# Side-chain replacements in an antibody Fv against a MutT/Nudix family hydrolase

The target is a MutT/Nudix family hydrolase from Bacillota: MDQLRYTICFIKREDEVLLLNREKPSWMGSWNGVGGKFQNSETPMECILREIHEETGMKFQEAKFKGIVTWDEGDKDIGGMYLFLIEVPANYNYSVPVKTREGILDWKKISWVMNPENTGIAANVPKYLPKMLKEEGEFRYHCVFKNKMLLGVNIEEI

Starting Fv (heavy chain H: and light chain L:, each numbered sequentially; target residues carry no prefix): VH: QVQLVQSGAEVKKPGSSVKVSCKASGYFFDVLDISWVRQAPGQGLEYLGYIYISSRKTNYNDKFKGRVTITADKSTSTAYMELSSLRSEDTAVYYCARGFTKSSSNIGKVWGQGTMVTVSS VL: DVVMTQSPLSLPVTLGQPASISCRSSQSLLHSDGNTYLYWFQQRPGQSPRRLIYKVSNRSSGVPDRFSGSGSGTDFTLKISRVEAEDVGVYYCMQILRNQVTFGQGTKLEIK

In silico complex, binder last:
């Protein structure tokens, strides 16, 4: 595939990231970054900025591209999403929780995301979030699943 | 890692134009920004401008804004820099590089091999 | 325009000795996001530039730890703790402020 179908962004405020717990049946009850599918002929940047605005009401002029998160969808298919980061000041005023059409937005501590007993976070997020936040560069985080269980994440610089 | 491969050396007469290509090998051309930098013989580095590939939005160094045009062709994963109304002082090696914008996580990390452009009568 | 001034422009160094290159900007490079977009590049003879340091003090992957960057505001320094023969070349600082990209004049490092 020449293009991935999704975008995702983590909006970081100091030691917190803004996460969304979606209410849709196919993917319910897990916290993940803000994002979604492309519309028409959007670029990845246009898509993520639109999704952020639609889901949170926030308007940003740009986000930092951090790479891609990918997974196998079959023998010949690759699923994935373009990965972005936005950092806001420690005093950025955005009151949570927020009930949206998509679900609930909340600031979550990065320590909560990384807690090994956490079953509320999307399983791949703790595996790539620290490197994505800490390192300059753009990486492919390839997630290997078996029976809905994440076996591992293979990382390569792109 | 994205690799940048440029077109070959060119010899041009004053008053003409040159168009240098920069082919990106990589999965993600659409999210790239490509910048152009030149270096006259024995001189330092001089920024020309950039292009965001996704939107085709450009920004040019004001010194060159009337003479430089930066474009991209997504179907060939190639960016182009065209400099018009050439003068002898435009003799330089021209480089493309991963773009110099704050949205890039790879500012100046990858450079093309350079293209020598010689302007002489 | 932001002017970047390097010192010295020519730097002969004895092999194994330290080297220090200064870079000054005509205005503060501190961005409102708390970052300083100041970079160091090395250009070996006959080669394309290579990024050494990003955002003042962070070494790029594959750059030896003998290279270090420091500074803030308008004053920045690149240091090489022990110069090796492969370090010969020209060193450039570069800044990005509001889509303006400017390089210093370059510092030519030679083994004497």
């Amino acid at each position: 595939m020449d293009q991935l179908r999704y975008t995702i962004c983590f909006i970081k405020r100091e030691d917190e990231v803004l996460l969304l717990n979606r209410e849709k049946p196919s993917w319910m009850g897990s916290w993940n970054g803000v994002g979604g599918k492309f519309q028409n002929s959007e670029t990845p940047m246009e898509c993520i900025l639109r999704e952020i605005h639609e889901e949170t009401g926030m308007k940003f002029q740009e986000a930092k591209f951090k790479g891609i998160v990918t997974w196998d969808e079959g023998d010949k298919d690759i699923g994935g999403m373009y990965l972005f980061l936005i950092e806001v000041p420690a005093n950025y005023n955005y009151s949570v929780p927020v009930k949206t059409r998509e679900g609930i937005l909340d600031w979550k501590k990065i320590s909560w995301v990384m807690n090994p007993e956490n079953t509320g976070i999307a399983a791949n997020v703790p595996k790539y979030l620290p490197k994505m936040l800490k390192e300059e560069g753009e990486f492919r985080y390839h997630c290997v699943f078996k029976n809905k269980m994440l076996l591992g994440v293979n990382i390569e610089e792109i | 890692q994205v690799q940048l491969v440029q077109s070959g050396a060119e010899v041009k007469k004053p008053g003409s134009s040159v168009k240098v290509s920069c082919k990106a090998s990589g999965y993600f051309f659409d999210v790239l920004d490509i910048s152009w930098v030149r270096q006259a013989p024995g001189q330092g580095l001089e920024y020309l401008g950039y292009i965001y590939i996704s939107s085709r939005k450009t920004n040019y160094n004001d010194k060159f804004k009337g003479r430089v045009t930066i474009t991209a062709d997504k179907s060939t994963s190639t960016a182009y820099m065209e400099l018009s109304s050439l003068r002898s002082e435009d003799t330089a090696v021209y480089y493309c590089a991963r773009g110099f914008t704050k949205s890039s996580s790879n500012i100046g990390k990858v450079w093309g091999q350079g293209t020598m452009v010689t302007v002489s009568s | 325009d932001v002017v970047m001034t390097q010192s010295p422009l020519s730097l002969p160094v004895t092999l194994g000795q330290p080297a220090s290159i200064s870079c000054r900007s005509s205005q503060s490079l501190l961005h409102s996001d708390g970052n300083t977009y100041l970079y160091w590049f090395q250009q070996r003879p006959g080669q394309s530039p290579r990024r050494l340091i990003y955002k003042v003090s962070n070494r790029s992957s594959g750059v030896p730890d003998r290279f270090s960057g420091s500074g803030s505001g308008t004053d920045f320094t690149l240091k090489i703790s022990r110069v090796e023969a492969e370090d010969v070349g020209v060193y450039y600082c570069m800044q990005i402020l509001r889509n303006q990209v400017t390089f210093g004049q370059g510092t030519k490092l030679e083994i004497k």

All structures and outcomes below are computed predictions, with no experimental confirmation.

## H:V31R/H:K102R

In the starting design, the first reference, H:V31 rests against P44, F65 and Y82, and H:K102 forms a salt bridge with E62. The predicted result is a large setback. The variant cannot be placed reliably on the target. Arginine preserves the charge at H:102, so the likelier problem is a new charge against the hydrophobic patch facing H:31.

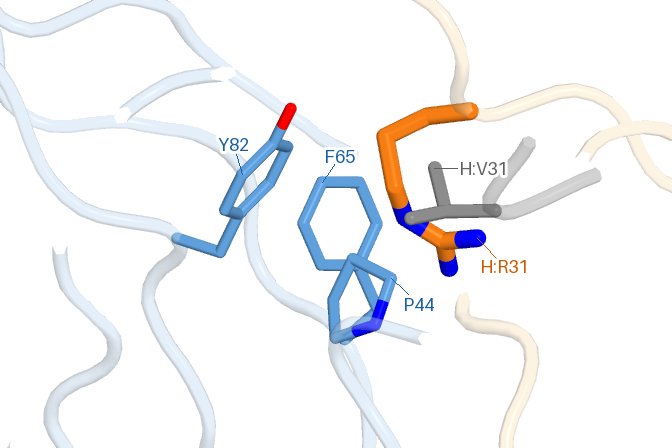
H:V31R beside P44, F65 and Y82, with the old side chain gray, the new one orange and target residues blue. The close-ups each come from a single predicted structure, whose polar contacts are dashed; some don't hold up in repeat predictions, and the text doesn't count them.

## H:N106R/H:K109N

In CDR-H3, H:N106 hydrogen-bonds to E138 and H:K109 pairs with E157. Predicted affinity after these replacements is sharply reduced. No dependable binding geometry emerges. Asparagine cannot form the salt bridge, and arginine may be too long to reproduce the hydrogen bond.

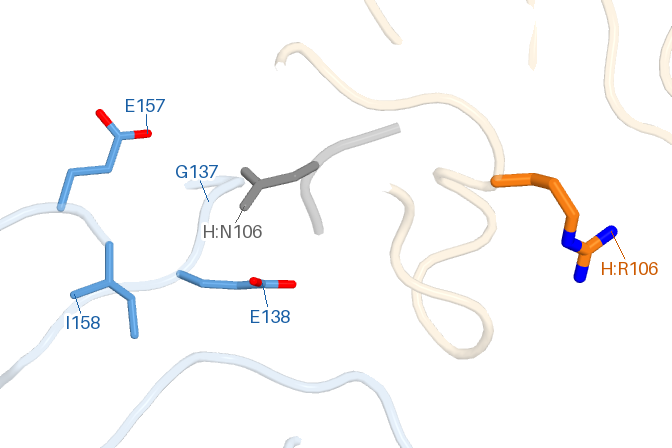
H:N106R, superposed on the reference pose, with G137, E138, E157 and I158.

## H:R98N/H:K109N

H:R98 and H:K109 form salt bridges with E138 and E157, respectively. With both replaced, the binder is expected to bind much worse. Its position becomes uncertain, plausibly because CDR-H3 loses two positive charges facing an acidic surface.

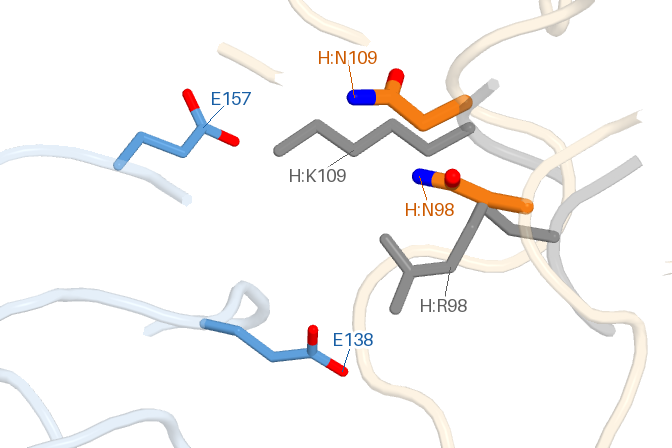
H:R98N and H:K109N with E138 and E157.

## H:K102V/H:I107P

H:K102 pairs with E62, while H:I107 has no persistent target contact. The variant's computed affinity stands above that of the reference, and both replacements are carried forward.

H:V102 only grazes K64, and H:P107 lies against E136. E62 finds new partners in H:K57 and H:S103, and H:F28 gains F65, although the H:K109 salt bridge and some packing are lost. Proline may stiffen CDR-H3 in a useful shape, but its contribution cannot be separated from that of valine.

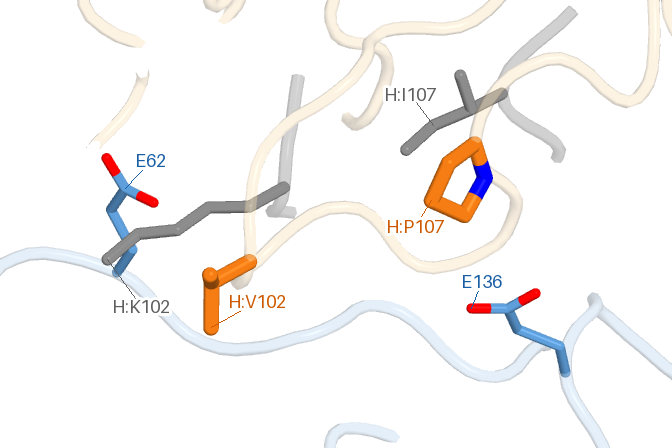
H:K102V and H:I107P with E62 and E136.

## H:V31W/L:Y37E

H:V31 now contacts P44 and F65, and L:Y37 in CDR-L1 brushes K64. Put simply, the pair is predicted to make the binder stick far less tightly. No reliable complex is obtained. Tryptophan may fit the patch poorly, or glutamate may be a poor substitute for the tyrosine ring despite the nearby lysine.

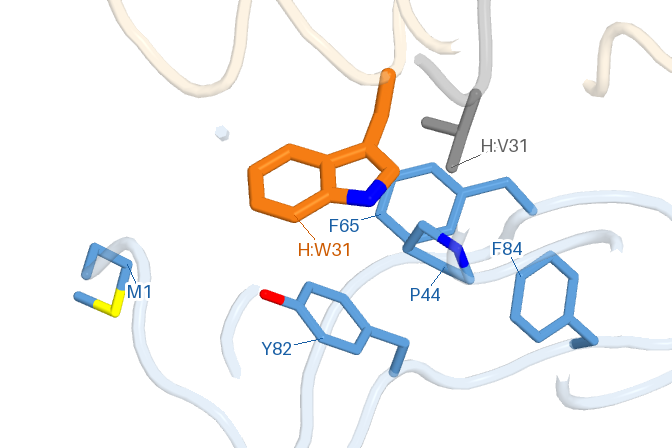
H:V31W with M1, P44, F65, Y82 and F84.

## H:Y50F/H:S104R

H:Y50 makes no lasting target contact, and H:S104 lightly touches K64. In the modelled complex, the variant binds much less favorably than the reference.

H:F50 remains out of contact and H:R104 scarcely reaches E138. The binder shifts, recovering the H:K109 salt bridge but pulling H:F28 off F65 and I158, and H:V31 off P44. The lost hydrophobic packing probably outweighs the polar gains.

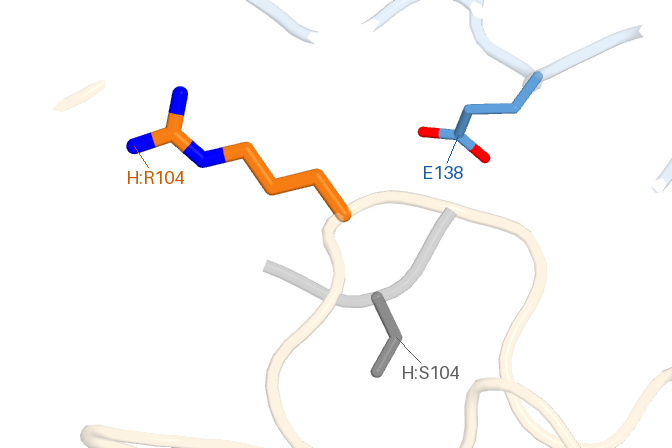
H:S104R near E138, with the reference binder superposed on the new pose.

## H:V31L/H:S54Y/H:S103G

H:V31 contacts P44 and F65, H:S54 in CDR-H2 contacts M45, and H:S103 hydrogen-bonds to E62. The prediction for this combination is a setback.

H:L31 meets F65 and F84, and H:Y54 meets M45 and E46, but H:G103 only skims E62 and K64. The H:K57 salt bridge disappears, as does packing by H:Y52 and H:P107. A weaker hold on E62 and a more flexible loop may explain the decline.

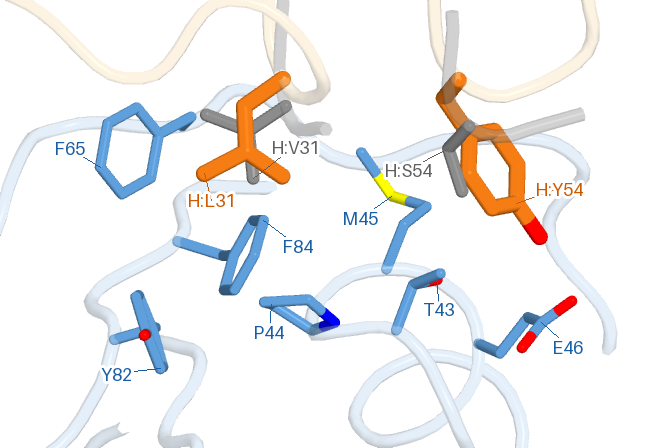
H:V31L and H:S54Y with T43, P44, M45, E46, F65, Y82 and F84.

## H:Y52E/H:S103R/H:N106G

H:Y52 rests on M45, while H:S103 and H:N106 hydrogen-bond to E62 and E138, respectively. Predicted affinity is essentially unchanged, and the reference is retained.

H:E52 has no stable contact, and H:R103 and H:G106 make only glancing ones. In a shifted pose, H:Q1 and H:K109 engage E157, perhaps offsetting losses at E62, F65 and E136.

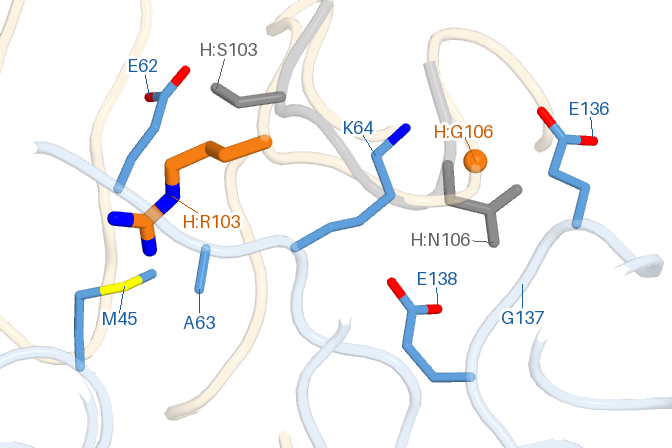
H:S103R and H:N106G with M45, E62 to K64 and E136 to E138.

## H:D30Q/H:P107H

H:D30 sits at the fringe of T43 and P44, and H:P107 lies against E136. In the prediction, the binder ends up binding far worse.

It adopts a different pose, with a backbone hydrogen bond between H:Q30 and Y82 and no persistent contact for H:H107. This is consistent with proline supporting the loop, although neither replacement is tested alone.

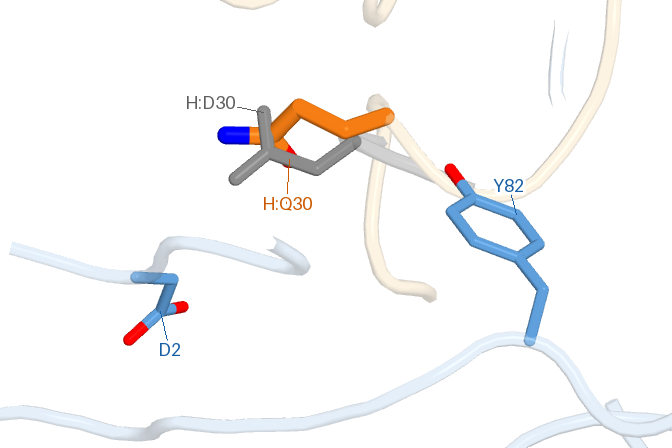
H:D30Q with D2 and Y82, the reference binder superposed on the new pose.

## H:S104Y/L:Y37R

Both original residues make marginal contact with K64. Computed affinity falls far below that of the reference. With no trustworthy pose, the cause is uncertain: arginine may repel K64, and H:104 may lack room for tyrosine, as it may have for arginine earlier.

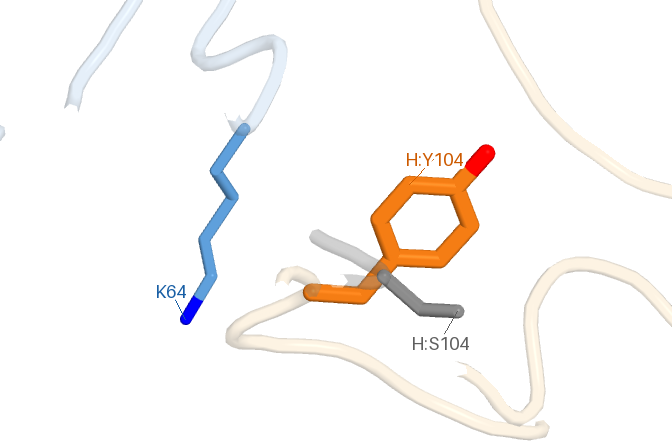
H:S104Y near K64, superposed on the reference pose.

## H:F28M/H:S105F/L:Y37V

H:F28 nestles among F65, I68, Y82 and I158. H:S105 hydrogen-bonds to E138 and the backbones of F65 and G137, and L:Y37 grazes K64. In short, this variant is expected to hold the target much less tightly.

It finds no well-defined placement. Phenylalanine at H:105 removes a hydroxyl and probably crowds a snug polar site, and losing the H:F28 ring may add to the cost.

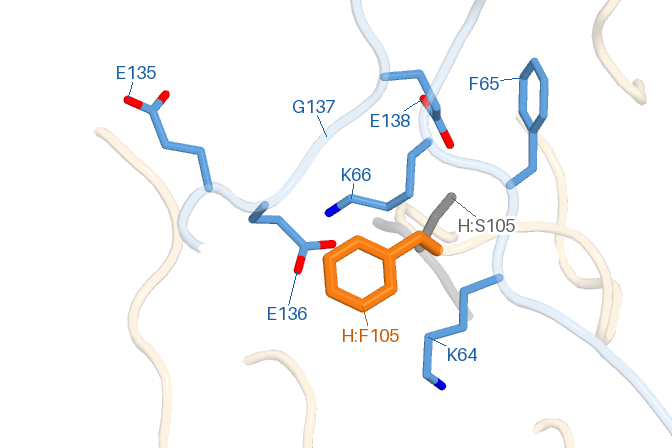
H:S105F with K64 to K66 and E135 to E138.

## H:F29I/H:S54L

H:F29 has no regular target contact, and H:S54 touches M45. The variant is predicted to bind more favorably than the reference and takes its place.

As the pose shifts, H:L54 settles against P44, F65 and F84 and makes backbone hydrogen bonds with T43 and M45. H:F28 trades F65 for M1, and H:V31 trades P44 for Y82. Leucine plausibly covers the hydrophobic patch better than serine, though H:I29, still out of contact, could help indirectly.

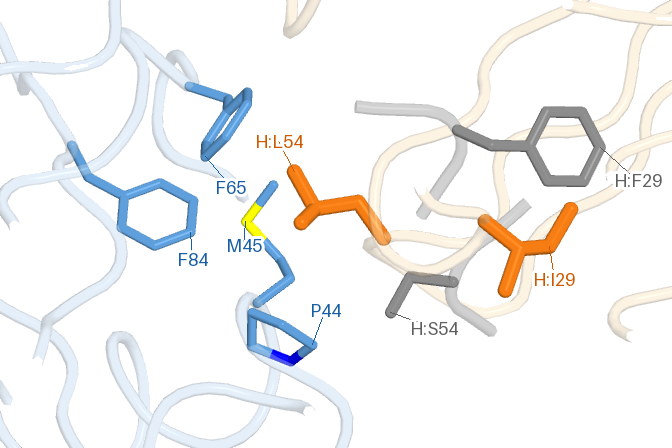
H:S54L and H:F29I with P44, M45, F65 and F84, the previous binder superposed on the new pose.

## H:Y52M/H:S103A

H:Y52 now only brushes F65, while H:S103 hydrogen-bonds to E62 and, backbone to backbone, to F65. The predicted result is an improvement, and both replacements are kept.

H:A103 bonds to both residues through its backbone, suggesting that the hydroxyl is dispensable. H:M52 has no settled contact, and L:D33 gains packing against E87. These small changes do not clearly explain the gain.

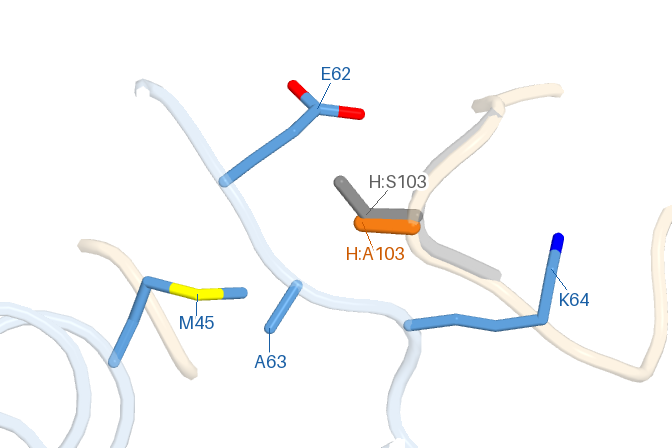
H:S103A with M45, E62, A63 and K64.

## H:V31Y/H:S55A/H:N106I

H:V31 contacts F65 and Y82, H:S55 contacts M45, and H:N106 hydrogen-bonds to E138. Modelled affinity after the three replacements is improved, making this variant the reference.

H:Y31 spans F65 and I158, H:A55 stays on M45, and H:I106 lies along E136, G137 and E138. H:F28 loses I68 and H:S105 loses G137. Broader nonpolar contact may more than repay the lost hydrogen bonds, but no single replacement can be credited.

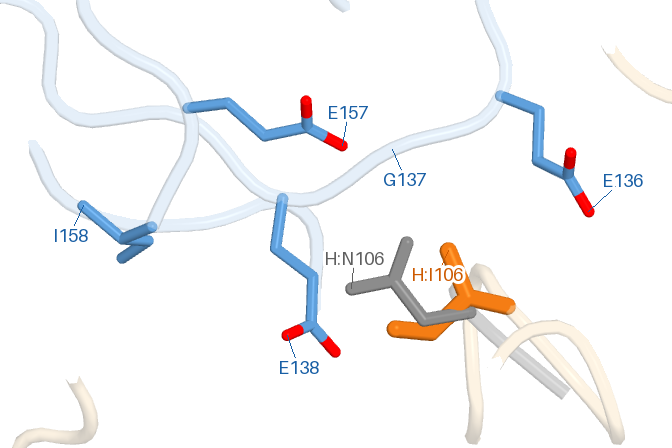
H:N106I with E136, G137, E138, E157 and I158.

## H:D30Y/L:Y37W

In this reference, H:D30 hydrogen-bonds to Y82 and L:Y37 to K64. The variant's predicted affinity stands below that of the reference, so it is set aside.

H:Y30 packs against Y82 without the hydrogen bond, and L:W37 hardly reaches K64. K64 also loses its bond to H:V102 and comes near the like-charged L:K55. The larger rings apparently do not compensate for these polar contacts.

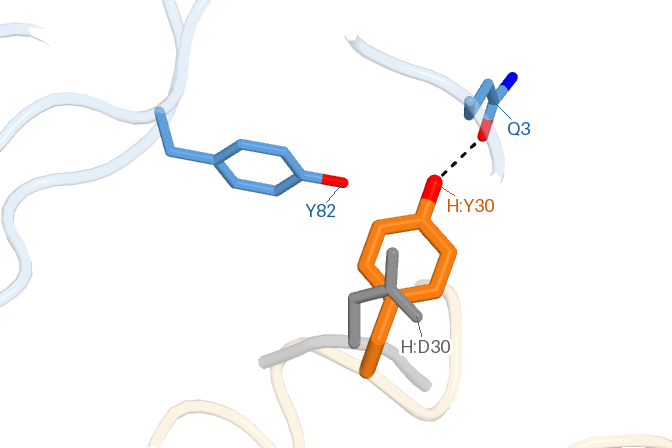
H:D30Y with Q3 and Y82.

## Final design and target preferences

The best design carries H:F29I/H:V31Y/H:Y52M/H:S54L/H:S55A/H:K102V/H:S103A/H:N106I/H:I107P and is predicted to bind far better than the start, with a confidently modelled interface.

Final sequence: VH: QVQLVQSGAEVKKPGSSVKVSCKASGYFIDYLDISWVRQAPGQGLEYLGYIMILARKTNYNDKFKGRVTITADKSTSTAYMELSSLRSEDTAVYYCARGFTVASSIPGKVWGQGTMVTVSS VL: DVVMTQSPLSLPVTLGQPASISCRSSQSLLHSDGNTYLYWFQQRPGQSPRRLIYKVSNRSSGVPDRFSGSGSGTDFTLKISRVEAEDVGVYYCMQILRNQVTFGQGTKLEIK

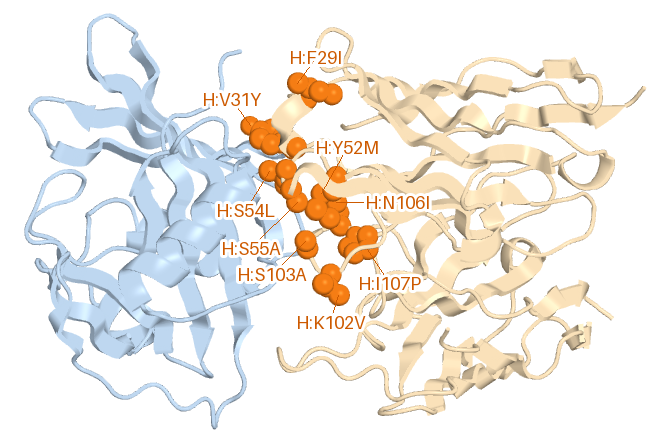
The final complex, with the target pale blue, the binder pale orange and side chains that differ from the start as orange spheres.

The predictions favor hydrophobic coverage of P44, M45, F65 and I158, supplied by tyrosine at H:31, leucine at H:54 and alanine at H:55. In CDR-H3, they favor valine at H:102, small residues at H:103 to H:105 that let the loop hydrogen-bond to the F65 backbone, and isoleucine followed by proline beside E136 to E138.

Around this core, the favored design meets acidic residues with positive ones: H:R56 with E46, H:R98 with E138, H:K109 with E157 and L:R51 with E136. It also keeps H:D30 and L:Y37 as hydrogen-bond partners for Y82 and K64.

The predictions disfavor bulky residues at H:104 or H:105, arginine or tryptophan at H:31, neutralizing H:R98 and H:K109, and replacing H:D30 or L:Y37. Because every variant combines replacements, each positional preference remains an inference.